Side-chain swaps in a minibinder against a Fusarium oxysporum protein

The site posed the problem of covering two separate hydrophobic patches while satisfying the backbone polar groups and charges around them. The target was an alcohol dehydrogenase-like N-terminal domain-containing protein from Fusarium oxysporum, and the binder had 89 residues. All structures and binding changes came from computation, and none was measured experimentally.

Target sequence: MSNRYRKVVIPRYGDASVLEIVEDTLAAPASGHVQVAPIYAVFSGADINMRRGVYPSQQKPPLTPGYCLVSTVKANGTDSNTFKPGDIVACLTKYDAQAELVNLSQKHLIPVPASLDLQQVTALVLDWSTSLLR

Starting binder: GEESDDDDDDDDDGLIEILSPSLKEVFQEVGKNGLNIEELKKLKKDVIERSLKKAKTSRPKPGYSYILPFPSEDVLKEIIRIQAQIDAQ

Predicted complex (target, then binder):
């Protein structure tokens, strides 16, 4: 059993030619964790800065960028009972969101009310996430 | 194990734990009141400022942003293509 998925990888600092799309296998979510599938990919000037190594506190390459997501829940880990598959959630991830699947701690997931415009929600979440960039 | 930088002074997890409730607050206010665009922008600004003051930090502004729909259609390739176009400017 495996969940094949693709992600963007910055394997080293540089211009856009360094960027790769990598196929990988995502483990089942651990206890307290949830597997989600992003509904939108989010990109900003901060991703370029991260690729160029501008932020002193950033994780060093190789890394997958994407500092926030609005996503559909796909699977729960054991004892992960807060959300159910099909739920829409937001998260401030700092990394890893430019991927087709992500495992995240359920403690960091924010339920998104069904009445909201998900593109507008994603823009708000993106603005919050820029506070993580230093 | 070995000590890592992110454990000691880790503003990332601390910032996420401070900022995530403020974002939930915004979702609740928008859902409750049906705010118009100008009210939403003001609420967002006020909530973000409160959260950053609590975290004792300021966020850099990225200058531009793109929100691209999944699924598929090679949205990840599009992210890379846009970066190449921006670099070429």
């Amino acid at each position: 059993m495996s969940n094949r998925y693709r992600k963007v990888v910055i394997p080293r600092y540089g211009d856009a030619s360094v960027l790769e799309i990598v196929e990988d296998t995502l483990a089942a979510p651990a206890s307290g964790h949830v597997q989600v599938a992003p509904i939108y990919a989010v990109f900003s000037g901060a991703d370029i800065n991260m690729r160029r190594g501008v932020y002193p506190s950033q994780q060093k390459p190789p890394l997958t960028p994407g500092y926030c997501l609005v996503s559909t829940v796909k699977a729960n880990g054991t004892d992960s009972n807060t959300f159910k598959p099909g739920d829409i959630v937001a998260c401030l991830t700092k990394y890893d969101a430019q991927a087709e699947l992500v495992n995240l701690s359920q403690k960091h997931l924010i339920p998104v009310p069904a009445s909201l415009d998900l593109q507008q929600v994603t823009a708000l979440v993106l603005d919050w996430s820029t506070s993580l960039l230093r | 194990g070995e000590e890592s930088d992110d454990d000691d002074d880790d503003d990332d997890d601390g910032l996420i734990e401070i900022l995530s409730p403020s974002l939930k607050e915004v979702f609740q206010e928008v859902g409750k009141n049906g705010l118009n665009i100008e009210e939403l922008k003001k609420l967002k600004k006020d909530v973000i400022e409160r959260s950053l003051k609590k975290a004792k930090t300021s966020r850099p502004k990225p200058g531009y942003s793109y929100i691209l729909p999944f699924p598929s259609e090679d949205v990840l390739k599009e992210i890379i293509r846009i970066q190449a176009q921006i670099d070429a400017q």

Binder helices 2 and 3 initially enclosed target W128, the binder's strand paired with target A41 and F43, and helix 4 covered target F43 and I21. Each round was built on and compared with the best design so far, called the template. Residues below belong to the binder unless marked as the target's.

Round 1. D11Q, E17H and L52T together left predicted binding about the same, and the template stayed. Positions 11 (helix 1) and 17 (a loop) had no lasting target contact before or after. In helix 3, threonine lost only the glancing contact of L52 with target S131.

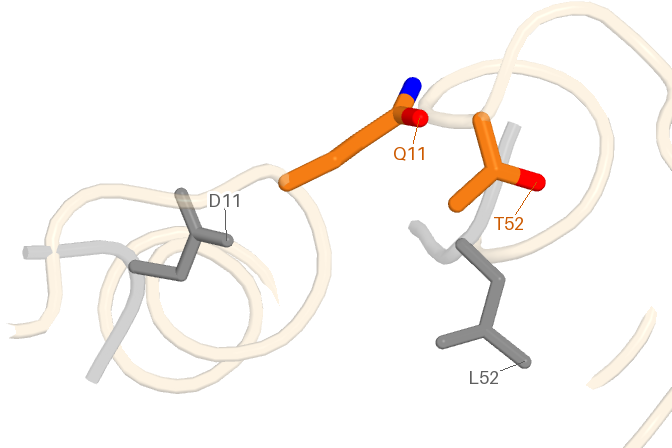
D11Q and L52T, with the old binder overlaid on the new pose and no target residue near enough to draw; close-ups show old side chains gray, new ones orange and target residues blue. Throughout, dashed lines are the polar contacts of just the one model drawn; the discussion ignores those that don't recur across predictions.

Round 2. With I16A, L19K and I82T, the binder was predicted to bind worse. I16 had packed against target L132, L19 (helix 2) against target W128, and I82 (helix 4) against target F43. The variant could not be placed reliably. Lost hydrophobic cover was a plausible cause, though no single swap could be blamed.

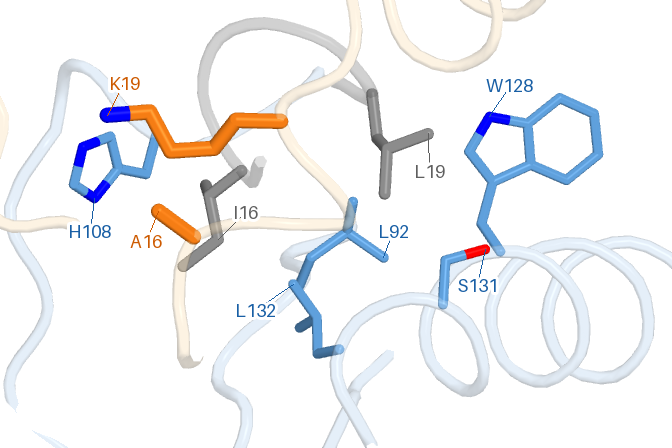
L19K and I16A overlaid on the earlier pose, near target L92, W128 and L132.

Round 3. L19A, V75K and I82N also gave worse predicted binding. Positions 19 and 82 again lost large aliphatic groups beside aromatic rings, while a charge replaced V75, which had grazed target A41 from helix 4. The binding mode was uncertain and the effects were inseparable.

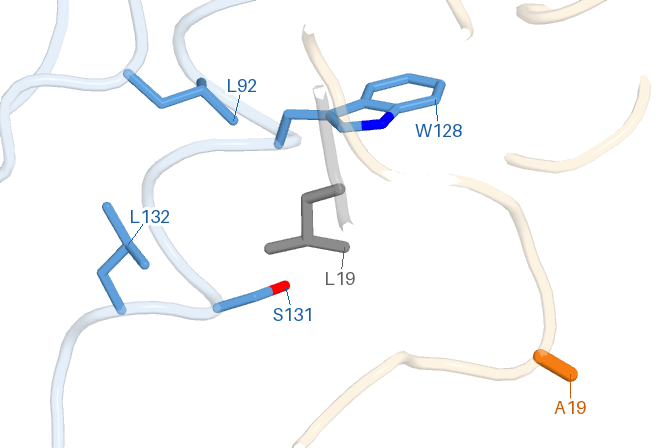
L19A overlaid on the earlier pose, near target L92, W128 and L132.

Round 4. I48M was predicted to bind better and became the template. Both side chains packed against target W128 from helix 3, but flexible, unbranched methionine may have fitted the indole ring more comfortably. Elsewhere, L23 gained contact with target L124, and S65 with target L126.

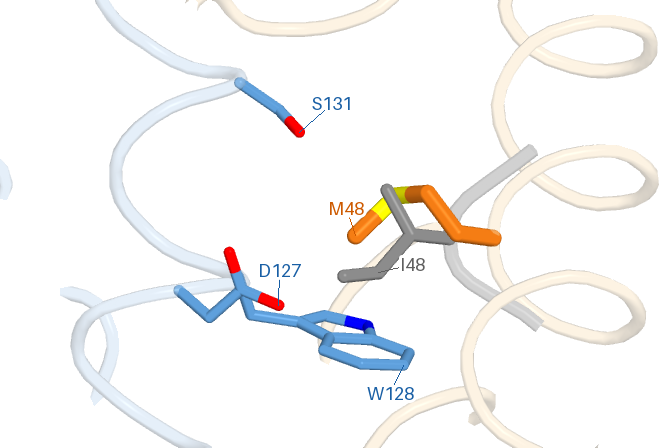
I48M beside target D127, W128 and S131.

Round 5. I86H made no appreciable difference to predicted binding and was not kept. Isoleucine had touched target F43 and I48 from helix 4, whereas histidine reached only target I48. A new salt bridge between E73 and target R6 brought no net benefit.

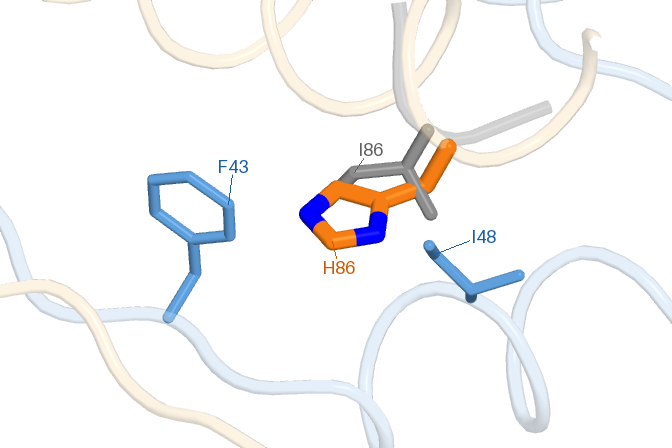
I86H beside target F43 and I48.

Round 6. The combination of M48W, Y66W and I67N was predicted to bind far worse. Both tryptophans kept their predecessors' partners, target W128 and F43 respectively. In the strand, I67 had covered target Y40, T122 and A123; asparagine retained only target T122 and hydrogen-bonded to the backbone of target Q119. The binder shifted, and L19 and S22 lost their hydrogen bonds to target W128. Added bulk, reduced nonpolar packing or both may have been responsible.

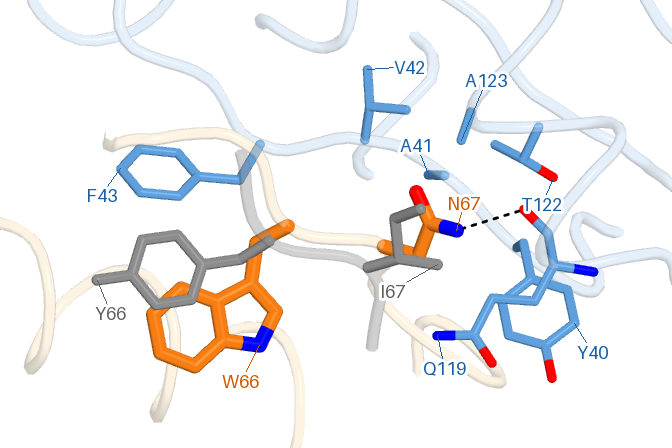
I67N and Y66W near target Y40, F43, Q119, T122 and A123.

Round 7. After I86L, predicted binding was essentially unchanged, so isoleucine remained. Leucine held on to target F43 but not target I48, the reverse of histidine, suggesting that position 86 did not need both partners.

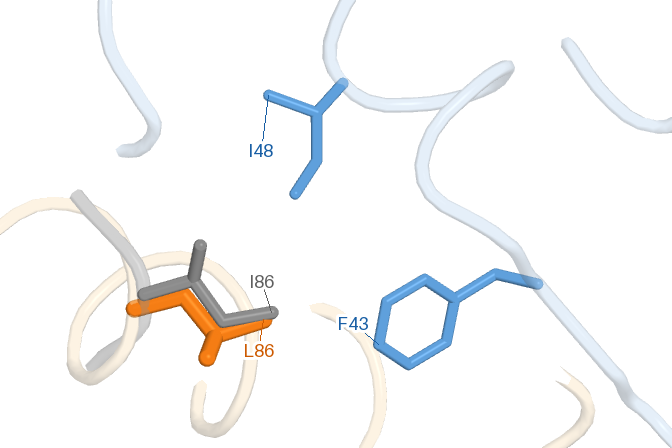
I86L beside target F43 and I48.

Round 8. L76K alone was predicted to bind far worse. From helix 4, leucine had nestled against target R6, K7, V8 and I21. Lysine gave no dependable model of the complex, probably because it brought a positive charge to a partly hydrophobic patch already bordered by basic residues.

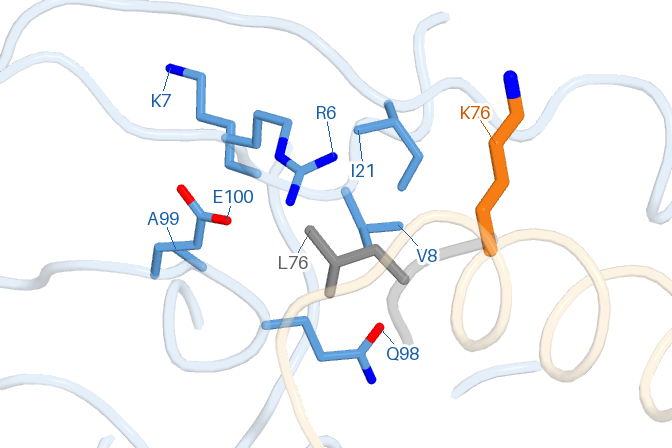
L76K near target R6, K7, V8 and I21.

Round 9. E3Q was neutral for predicted binding and was dropped. Neither side chain engaged the target steadily from helix 1, so the charge there seemed unimportant.

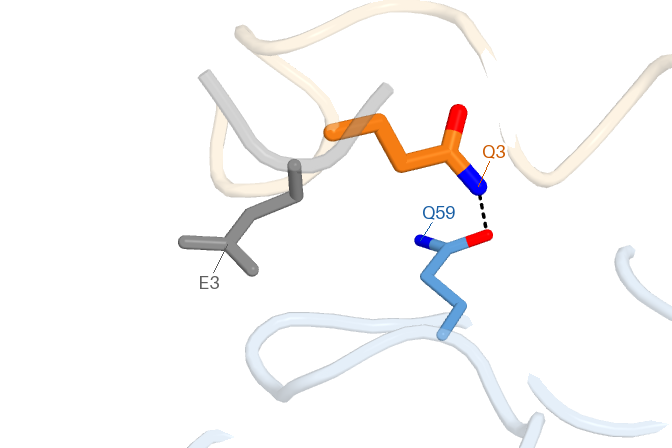
E3Q near target Q59, with the old binder overlaid on the new pose.

Round 10. For M48V, the prediction was worse binding. Valine lost the packing on target W128 and merely brushed target S131, while L23 and F27 lost contact with target L124. Since the equally β-branched isoleucine had reached the ring, valine was probably too short.

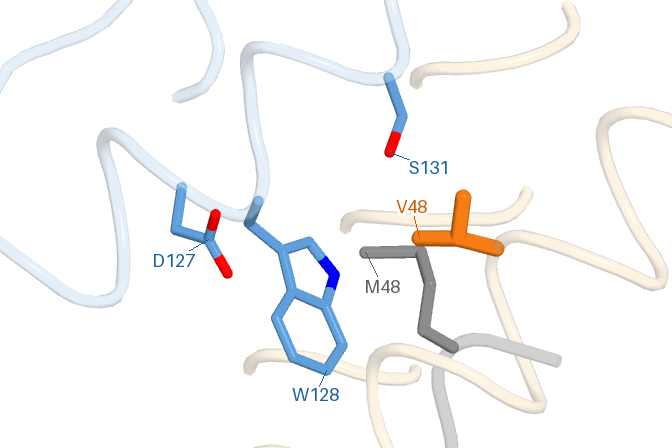
M48V beside target D127, W128 and S131.

Round 11. S20W, V47W and P60N yielded a variant predicted to bind far worse, with no reliable placement. S20 (helix 2) had lain against target I110 and V47 (helix 3) against target W128, while loop residue P60 had skimmed target T130. Indoles replacing small side chains may have overcrowded the interface, although none of the swaps was tested alone.

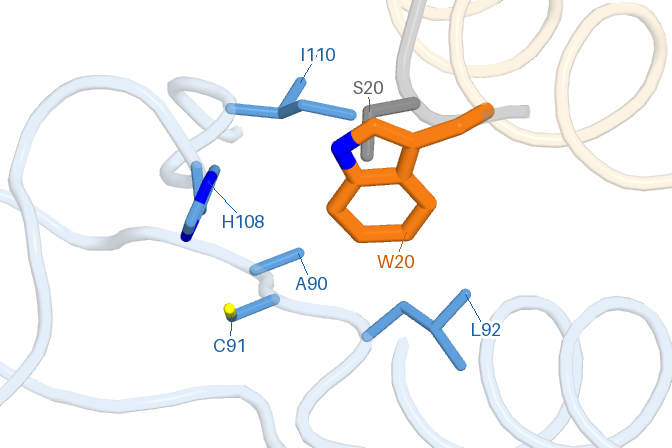
S20W near target A90, C91, L92, H108 and I110.

Round 12. L15Q was predicted to bind worse. This loop leucine had packed on target L132 and R134, whereas glutamine only grazed them and target S131. A polar amide was presumably a poorer partner for their aliphatic carbons.

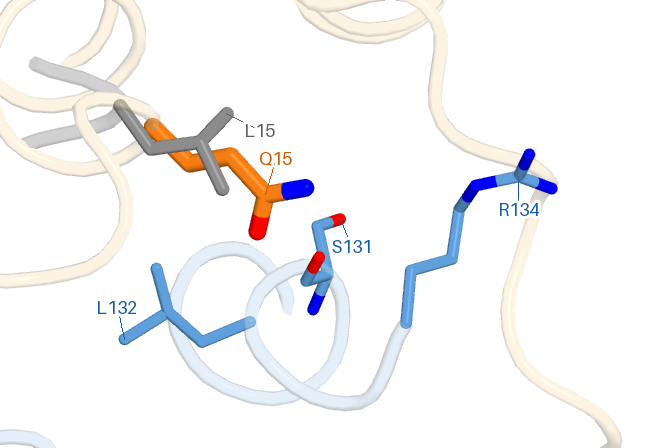
L15Q beside target S131, L132 and R134.

Round 13. Following S22W, predicted binding was far worse, and the complex was poorly defined. Serine had hydrogen-bonded to target W128 from helix 2. Tryptophan removed the hydroxyl and added considerable bulk, either of which could have disrupted the fit.

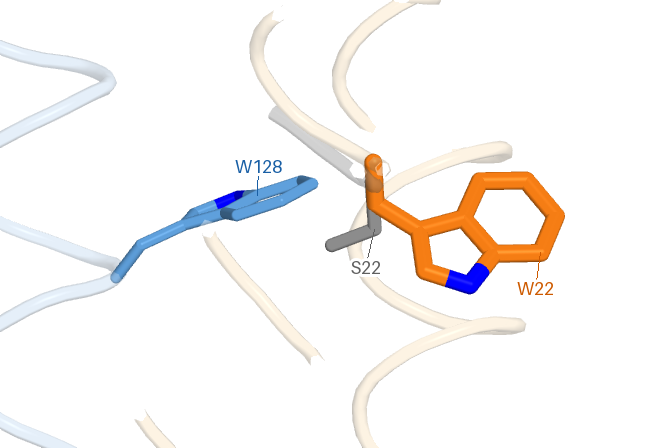
S22W beside target W128.

Round 14. V47L, P60A and A84K were together predicted to bind worse. Leucine made only marginal contact with target W128, where valine had packed. A60 gained a backbone hydrogen bond to target T130, and K84 (helix 4) firmed up a slight contact with target A16. However, F27 lost target A90 and V125, so looser packing around the tryptophan may have outweighed these gains.

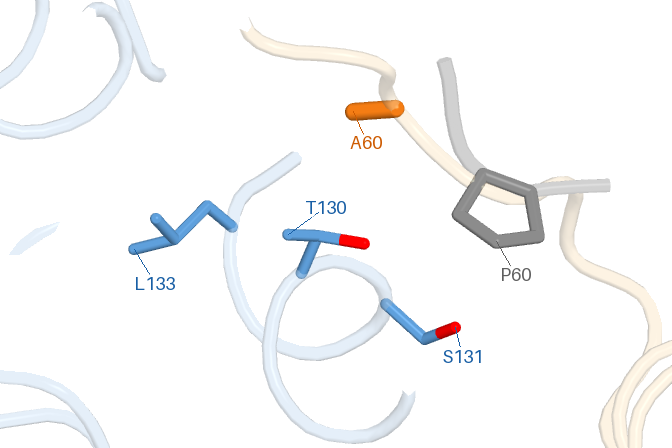
P60A beside target T130, S131 and L133.

Round 15. With L23M, I37M and F70M, the binder was predicted to bind far better, and all three entered the template. M23 (helix 2) kept target I110, V125 and W128, gave up target L124 and reached target A90, C91 and L92. In helix 3, I37 had lacked a steady partner, but M37 packed on target L116, D117, Q120 and V121. Loop residue M70 kept the backbone hydrogen bond to target I39 while losing the phenylalanine's packing on target P38 through A41 and E100. Methionine's reach at 23 and 37 plausibly drove the gain, but the contributions were not separated.

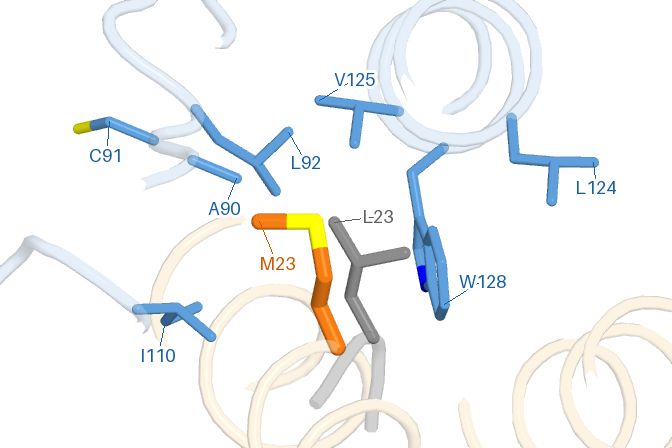
L23M among target A90, C91, L92, I110, V125 and W128.

Round 16. I16H, G63E and Q83S gave better predicted binding and were carried forward. H16 packed on target H108 in place of target K94 and L132, and loop position 63 still had no steady partner. In helix 4, S83 retained glutamine's contact with target F43 and hydrogen bond to target R51, but lost target L19 and I48. These exchanges did not clearly explain the improvement.

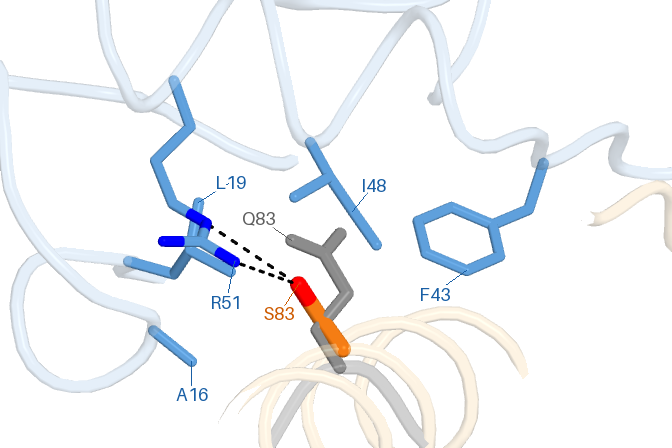
Q83S near target L19, F43, I48 and R51.

The round 16 design was the best overall and was predicted to bind far better than the start. It carried I16H, L23M, I37M, I48M, G63E, F70M and Q83S.

Final binder: GEESDDDDDDDDDGLHEILSPSMKEVFQEVGKNGLNMEELKKLKKDVMERSLKKAKTSRPKPEYSYILPMPSEDVLKEIIRISAQIDAQ

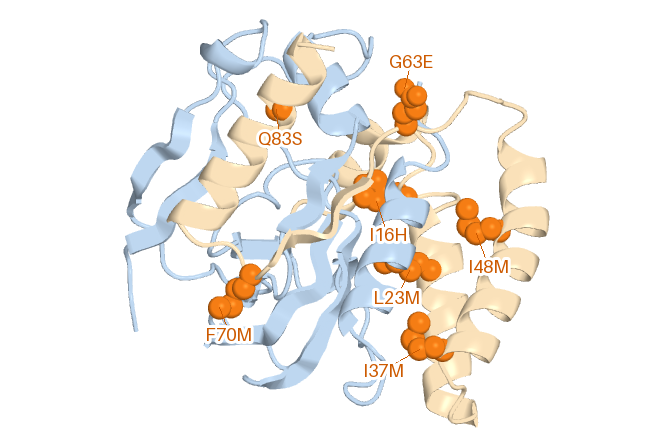
The final complex, with the target pale blue, the binder pale orange and side chains that differ from the start as orange spheres.

For this target, the predictions favored a close, mostly nonpolar enclosure of target W128, with methionine at 48 and a small hydrogen-bonding serine at 22. Methionines at 23 and 37, supported only as part of a group, extended the packing toward target L92 and V121. Leucine was preferred to lysine at 76, against target V8 and I21, and to glutamine at 15. The favored design also retained backbone pairing along residues 64 to 70, hydrophobic cover of target F43 by Y66, I79 and I82, and salt bridges from K44 to target D127 and from D87 to target R51 and R52, although these were not tested individually. Positions 3 and 86 tolerated the changes tried. The predictions argued against shortening residue 48, crowding target W128 with large aromatics, and putting charged or polar groups in place of well-packed leucines.